# Designing a minibinder for ADP-ribose pyrophosphatase

A phenylalanine on a strand near the target's C-terminal end offers its aromatic ring to a site lined with leucines and valines. The target is an ADP-ribose pyrophosphatase from the Terrabacteria group, possibly just one domain, and the binder has 63 residues. All structures and binding outcomes here are computed, not measured.

Target: MVTLGAFAIIFTGQGEVLLSHRVDMDAWNLPGGGVEKGELPNAAVVREVKEETDLDVAVERLVGVYTHTNKDELIFTFLCRIVDGRLQLSNEADRHAYFAPEQIPVNTIPTQVEQVRDALLPGVQPIFRRITAPSIREILGVEKGRGVGTRNSAEKEGR

Starting binder: MSKKLRAETEALIVIYDREKKILRISNKLGDFVEVKWDPKDESPEDILISIFGVKESEIEYFD

Predicted starting complex, target first:
């Protein structure tokens, strides 16, 4: 069964990207999550951003479609613009912050760092990638998670 | 019965191959990704409609 994910890239007028710091580990990620049955990816990203940050966003364009070498997974990452709302914490995030792309923390989900860079490439055509970047656990030197069924959701859920 | 379904959005071209059970998603320049997709209880048309928001009438069939 293929799982679908939708994530948002939100820039300030100065080109800084919104990231959220997880409660369950010392790591940053993009707002987003799983696409529900009967839901289009562009609707899912709006819903997930609202749930996680309380921001209302509009989708401006599709940045890219990403697969992973060892998962039956499709990730749709969208460039989004804030249309209303105020940034608020959630049960899953203890901080939200904007970072210049060159100042994105080293403990940010590596595939999403690539996705932010893709959003900055010239042109508006979607980028297509098979993601092979190391996991956040490999970068932080933490190799042993539980290793059961929930690894794909670790970027979204607390541990 | 035709082997492949094609649909197009503003940004994407989507092709589903019934025999190989492969979904190909590409931009208008020909860059693409592929994923295996067994529809199980869904129709192949429903894959394109539910994920990409195309209308059933916009789906093209070909070999």
């Amino acid at each position: 069964m293929v799982t679908l994910g939708a994530f948002a890239i939100i820039f300030t007028g100065q080109g800084e990207v919104l990231l959220s710091h997880r409660v369950d580990m010392d790591a940053w990620n993009l707002p987003g999550g799983g696409v529900e049955k009967g839901e289009l990816p562009n609707a899912a990203v709006v819903r997930e951003v609202k749930e996680e940050t309380d921001l209302d966003v509009a989708v401006e364009r599709l940045v890219g479609v990403y697969t992973h070498t060892n998962k039956d997974e499709l990730i749709f990452t969208f460039l989004c613009r804030i249309v209303d709302g105020r940034l608020q914490l959630s049960n899953e995030a203890d901080r939200h912050a904007y970072f210049a792309p060159e100042q994105i923390p080293v403990n940010t989900i590596p595939t999403q760092v690539e996705q932010v860079r893709d959003a900055l490439l010239p042109g508006v055509q979607p980028i297509f990638r098979r993601i092979t970047a190391p996991s956040i656990r490999e970068i932080l030197g933490v190799e042993k998670g539980r290793g059961v069924g929930t690894r794909n959701s670790a970027e979204k859920e607390g541990r | 019965m035709s082997k492949k379904l094609r649909a197009e959005t503003e940004a994407l071209i989507v092709i589903y191959d019934r025999e190989k059970k492969i979904l190909r998603i590409s931009n208008k320049l020909g860059d693409f990704v592929e994923v295996k997709w067994d529809p199980k209880d869904e129709s192949p048309e429903d894959i394109l409609i539910s994920i990409f928001g195309v209308k059933e009438s916009e789906i093209e069939y070909f070999d």

Every edit is to the binder. Each mutant is built on and compared with the baseline, the best design so far.

## The helix and neighboring strands

Q: Is predicted binding increased, decreased or unchanged by p.Phe32Lys with p.Ile51His?

A: Decreased. On the helix, Ile51 rests against target Leu4 and Phe76; histidine keeps Leu4, reaches target Lys37 and hydrogen-bonds to the target's Glu39 backbone. Strand position 32 only grazes target Phe128 either way. Neither edit can be blamed individually.

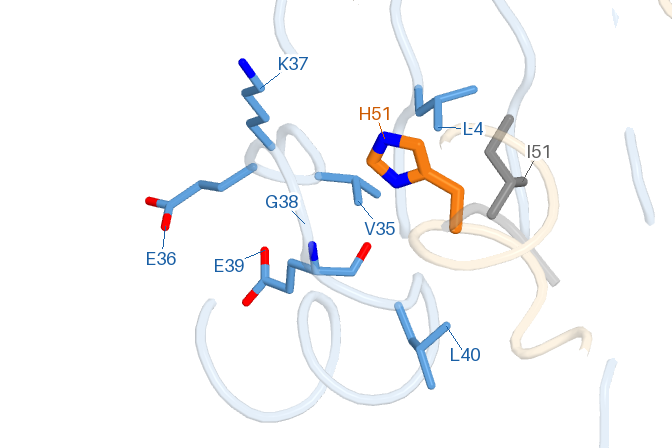
Edit p.Ile51His near target Leu4, Lys37 and Glu39, with the old side chain gray, the new orange and target residues blue. Throughout, dashed lines are the polar contacts of just the one model drawn; the description keeps to bonds found in a majority of the models.

Q: Would p.Leu12Phe with p.Phe52Gln be expected to raise or lower binding?

A: Lower it sharply, most likely. The mutant has no reliable pose. Loop residue Leu12 normally meets target Leu62, Pro126 and Phe128, while helix residue Phe52 meets target Phe76. Crowding the first contact or making the second polar could be responsible.

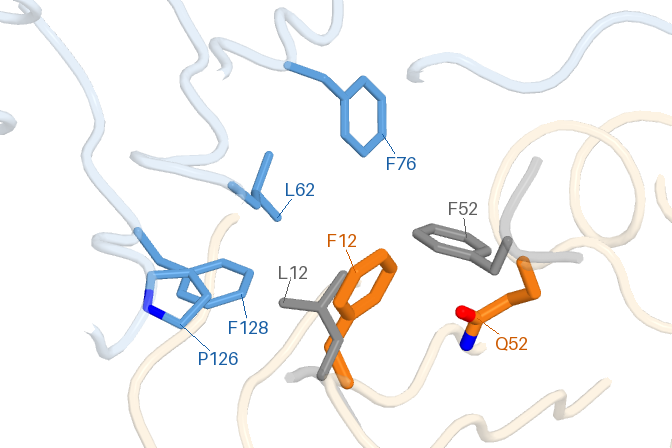
Edits p.Leu12Phe and p.Phe52Gln near target Leu62, Phe76, Pro126 and Phe128.

Q: Is p.Ser26Gly with p.Ile51His likely to harm binding?

A: No, it is predicted to help, and becomes the baseline. Strand position 26 still only brushes target Phe128. His51 keeps target Leu4 but gives up Phe76, and binder Ile25 loses target Phe128. These contacts do not explain the gain.

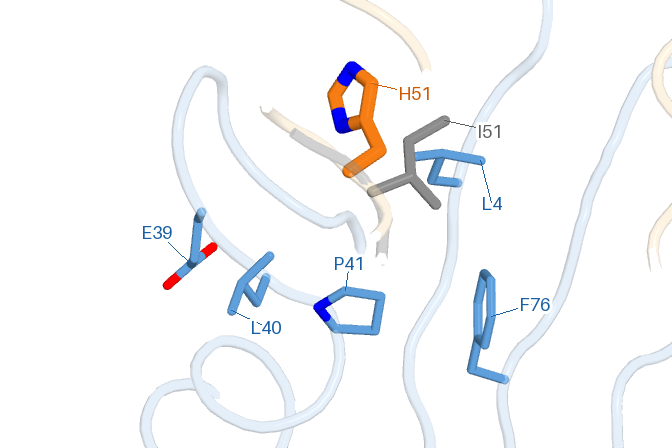
Edit p.Ile51His near target Leu4, Glu39 and Phe76.

## The face of the sheet

Q: Claim: p.Asn27Phe with p.Phe32Met improves predicted binding. Agree or disagree?

A: Disagree; it is modelled as far worse, without a dependable pose. Baseline Asn27 lies against target Phe128, which Phe32 merely skims. A ring at 27 may not fit, though either edit could be responsible.

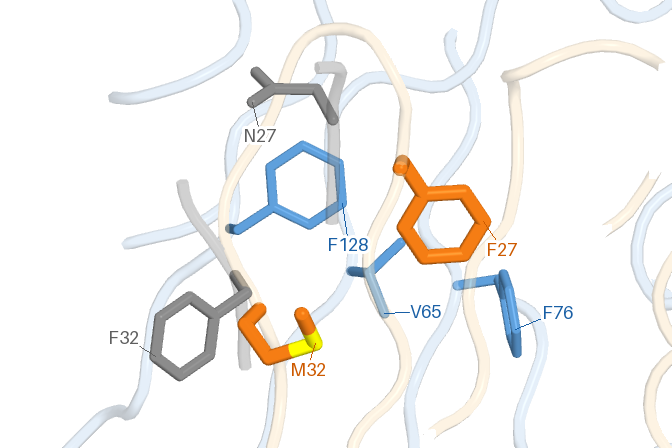
Edits p.Asn27Phe and p.Phe32Met, overlaid on the baseline pose, near target Val65, Phe76 and Phe128.

Q: Would the mutant with p.Asn27Gln and p.Val35Met be expected to outcompete the baseline?

A: No, it would plausibly lose badly. Baseline Asn27 contacts target Phe128, and Val35 contacts target Val2. Both replacements are longer and more flexible, perhaps too much so, and no convincing complex emerges.

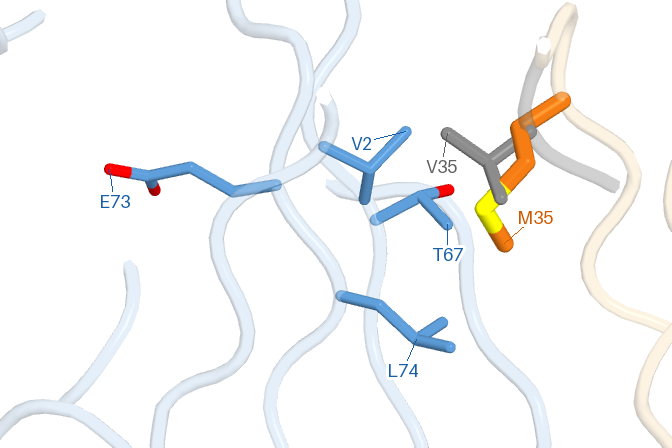
Edit p.Val35Met, overlaid on the baseline pose, near target Val2, Thr67 and Leu74.

Q: How does p.Ile25Gln with p.Phe52Ile affect predicted binding?

A: It decreases greatly, and the binder's placement becomes uncertain. Ile25 sits on target Val65 and Leu74, a greasy patch probably ill-suited to an amide. The second edit also removes the ring that meets target Phe76.

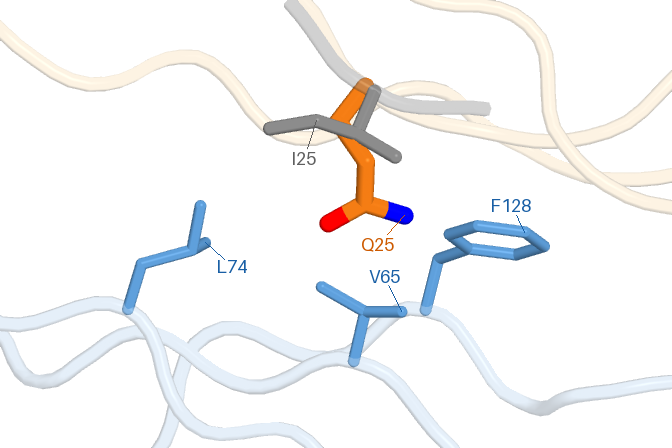
Edit p.Ile25Gln, overlaid on the baseline pose, near target Val65, Leu74 and Phe128.

Q: Should p.Leu12Val with p.Leu23Tyr raise or lower modelled binding?

A: Lower it, by a wide margin, leaving no trustworthy pose. Valine may be too short to reach target Leu62 and Phe128 as Leu12 does. Tyrosine also adds bulk where strand residue Leu23 lightly touches target Leu74.

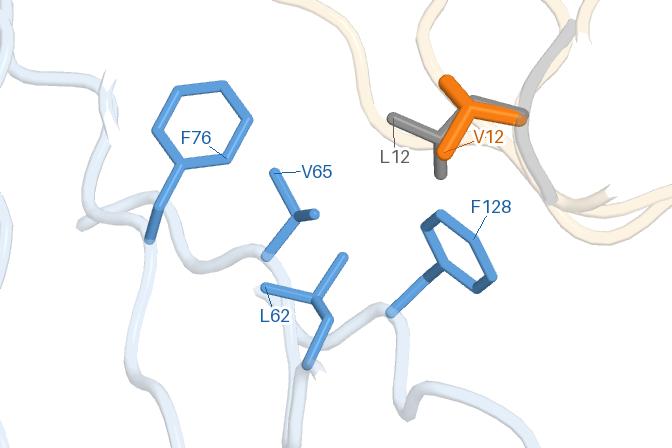
Edit p.Leu12Val, overlaid on the baseline pose, near target Leu62 and Phe128.

Q: Is p.Ala11Met with p.Ile25Asp predicted to be harmful?

A: Yes, very harmful, with no settled pose. Loop residue Ala11 only skims target Pro126, whereas Ile25 covers target Val65 and Leu74. Burying a charge there is the likelier cost, though it is not tested alone.

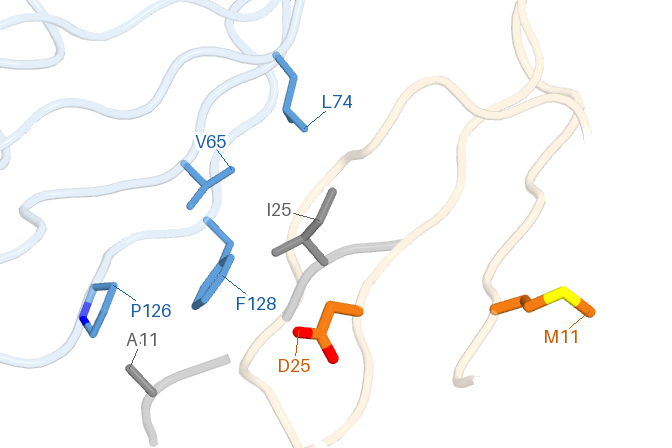
Edits p.Ile25Asp and p.Ala11Met, overlaid on the baseline pose, near target Val65, Leu74 and Pro126.

Q: Claim: p.Trp37Phe with p.Gly53Ser makes a better predicted binder. Agree or disagree?

A: Disagree; computed binding is weaker. Strand residue Trp37 spans target Val2 and Leu4, but the smaller ring reaches only Val2. Loop residue Ser53 settles against target Leu40, which glycine only grazes, while binder Leu12 loses target Leu62.

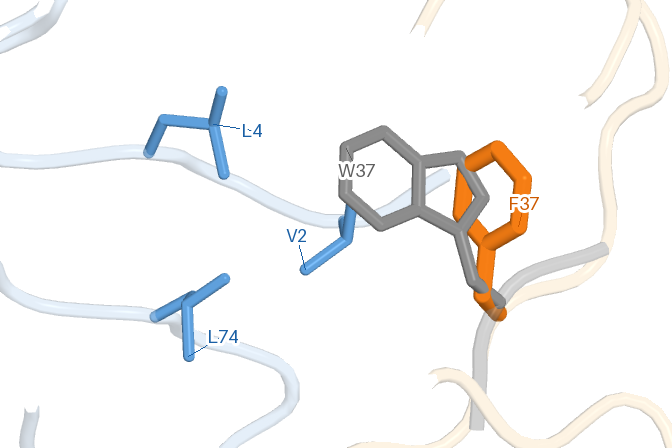
Edit p.Trp37Phe near target Val2, Leu4 and Leu74.

Q: Could p.Gly26Ser with p.Glu58Gln outcompete the baseline in the model?

A: No, it is expected to lose heavily. Position 26 brushes target Phe128 as before, and loop position 58 has no lasting target contact in either form. The contacts offer no explanation.

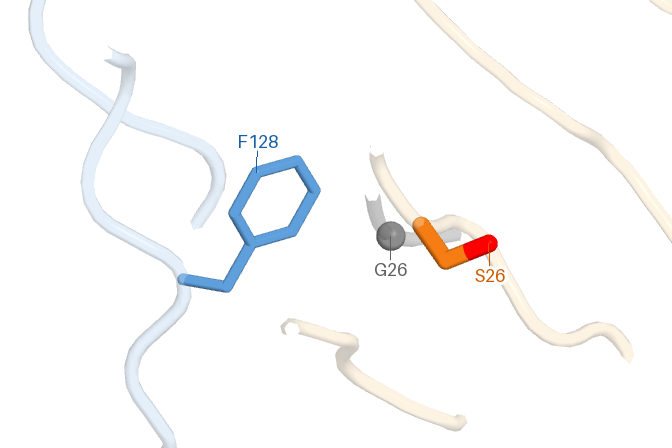
Edit p.Gly26Ser near target Phe128.

Q: Does p.Val33Ala increase or decrease predicted binding, or leave it unchanged?

A: It decreases it greatly. From its strand, Val33 nestles among target Val65, Thr67, Phe128 and Arg129; alanine just grazes the first three. Losing two methyl groups probably leaves a gap that a new contact between binder Glu42 and target Lys37 cannot offset.

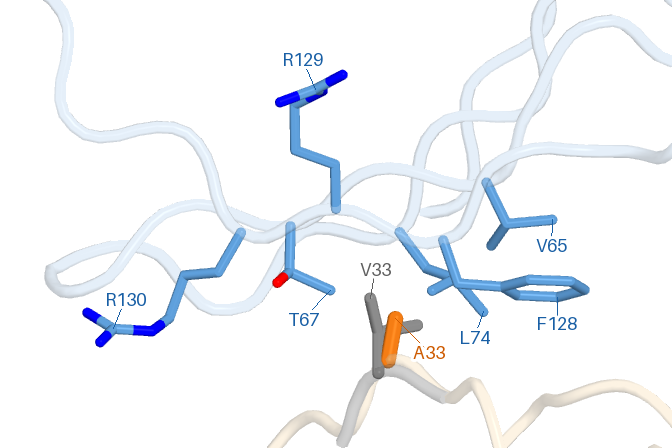
Edit p.Val33Ala near target Val65, Thr67, Phe128 and Arg129.

## The sheet's edge and the helix

Q: Would p.Val35Ile with p.Ser50Asn be expected to raise or lower binding?

A: Raise it, most likely, and this becomes the baseline. Ile35 keeps target Val2 and adds Thr67, Asp72 and Glu73. Helix position 50 remains in light contact with target Glu39 and Leu40. Isoleucine's extra reach, with valine's strand-friendly branching preserved, may explain the gain, but neither edit is isolated.

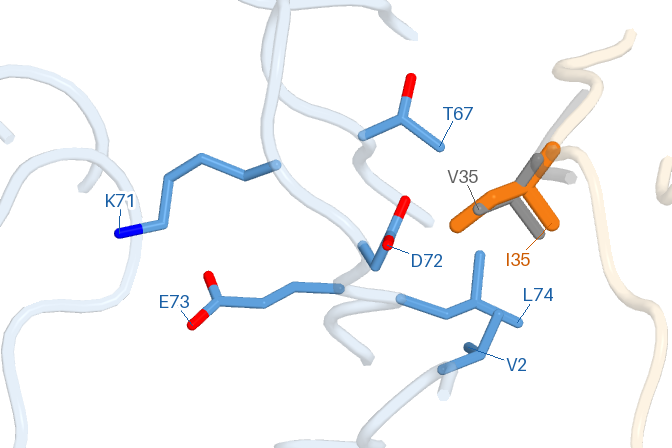
Edit p.Val35Ile near target Val2, Thr67, Asp72 and Glu73.

Q: Is p.Lys36Ala with p.Phe52His likely to damage binding?

A: Yes, severely in the prediction, which finds no reliable pose. Strand residue Lys36 hardly meets target Val2, but Phe52 now rests on target Leu74 and Phe76. A more polar ring may suit that hydrophobic surface poorly.

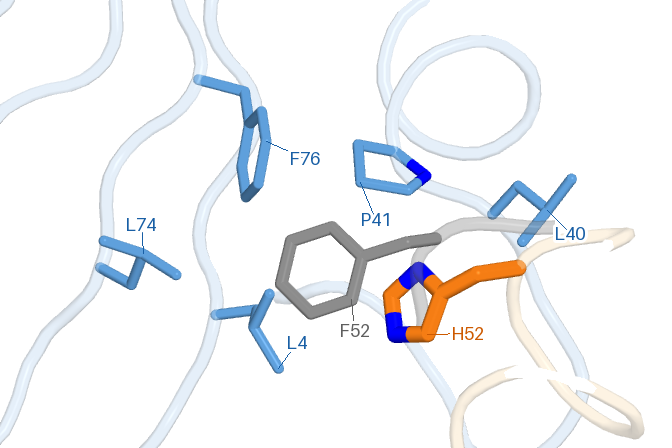
Edit p.Phe52His, overlaid on the baseline pose, near target Leu74 and Phe76.

Q: Claim: p.Pro39Ala with p.His51Tyr beats the baseline in predicted binding. Agree or disagree?

A: Disagree; they come out about equal, so the baseline stays. Tyr51 keeps target Leu4 and adds target Val35 and Lys37, while loop position 39 makes no sustained contact either way. The extra contacts bring the pair no evident gain.

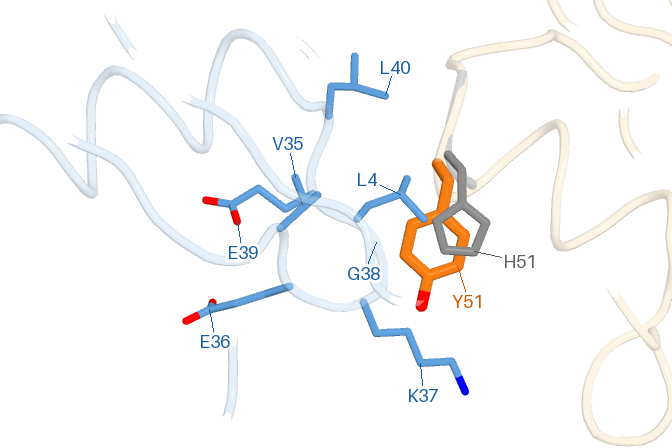
Edit p.His51Tyr near target Leu4, Val35 and Lys37.

## Strand positions across the binder

Q: Is the p.Gly26Met mutant expected to outcompete the baseline?

A: No, plausibly it would lose. Like glycine, methionine only skims target Phe128. Binder Leu12 gains a contact with target Pro126, and binder Asn27 and Lys28 gain hydrogen bonds to target Pro126 and Gln125, respectively. Since the serine mutant also fares worse, the binder's own structure may favor glycine here.

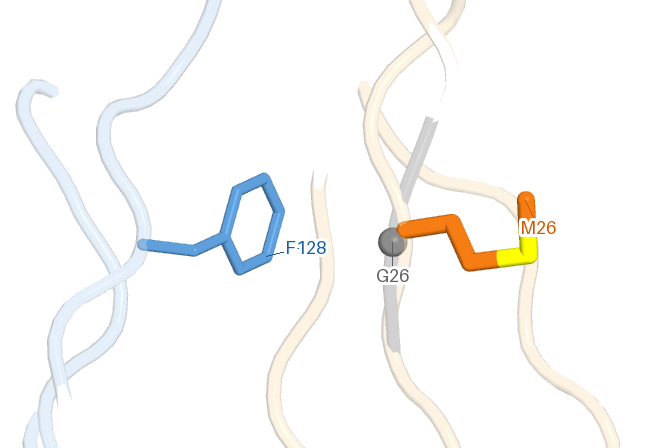
Edit p.Gly26Met near target Phe128.

Q: How would p.Ile25Tyr change predicted binding?

A: It decreases it greatly. Tyrosine keeps target Val65 and trades Leu74 for Phe76 and Phe128, but the pose shifts. Binder Leu12, Ile35 and Phe52 lose target Leu62, Val2 and Phe76, respectively. The ring appears too bulky to fit without displacing the binder.

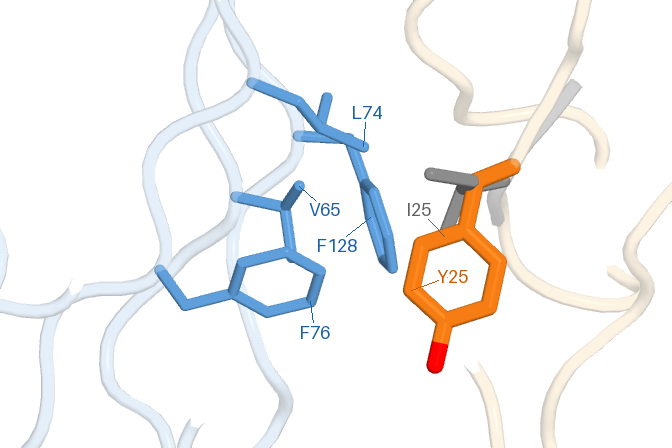
Edit p.Ile25Tyr near target Val65, Leu74, Phe76 and Phe128.

Q: Should p.Trp37Leu raise or lower computed binding?

A: Lower it, most likely. Like phenylalanine, leucine retains target Val2 but misses Leu4, and binder Ile35 also loses target Val2. Binder Glu42 and His51 gain target Lys37, and binder Asn50 gains target Gly38, yet these apparently cannot replace tryptophan's broad ring.

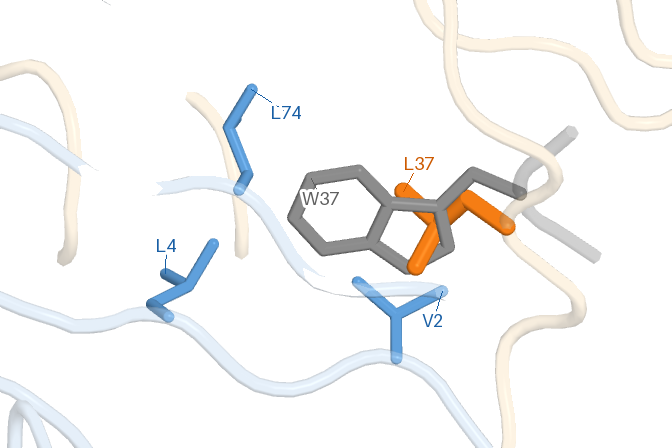
Edit p.Trp37Leu near target Val2, Leu4 and Leu74.

Q: Is p.Lys4Tyr likely to be harmful to binding?

A: No, it is predicted to be beneficial and is kept. Neither side chain, on the binder's first strand, touches the target steadily, so contacts do not explain this. Tyrosine's preference for strands might steady the fold.

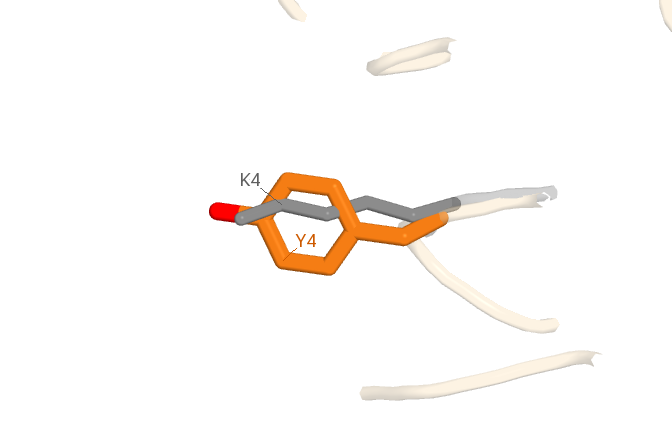
Edit p.Lys4Tyr, with no target residue close enough to draw.

## What the target asks of a binder

The best design carries p.Lys4Tyr, p.Ser26Gly, p.Val35Ile, p.Ser50Asn and p.Ile51His. It is predicted to bind far better than the start, with a confidently modelled interface.

Final binder: MSKYLRAETEALIVIYDREKKILRIGNKLGDFVEIKWDPKDESPEDILINHFGVKESEIEYFD

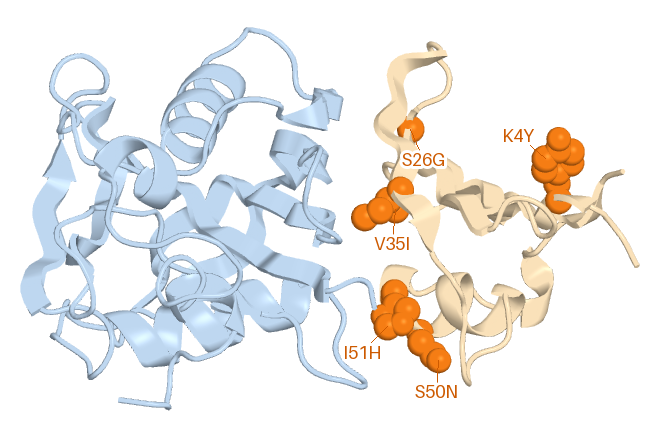
The final complex, with the target pale blue, the binder pale orange and the changed side chains as orange spheres.

The predictions favor a closely fitted, mostly hydrophobic face. Single edits give the clearest support: compact, branched Ile25 on target Val65 and Leu74; Val33 against target Thr67, Phe128 and Arg129; and broad Trp37 across target Val2 and Leu4. They also favor Gly26 and Tyr4, which make little or no contact.

Paired edits suggest, less firmly, keeping Leu12 on target Leu62 and Phe128, small Asn27 beside target Phe128, Ile35 by target Val2, Asp72 and Glu73, and hydrophobic, aromatic Phe52 on target Phe76. Position 51, over target Leu4, appears to accept histidine or tyrosine.

The predictions discourage shrinking binder positions 33 or 37, a bulky ring at 25, and probably polar groups at 25 or 52. Added contacts alone do not ensure better predicted binding.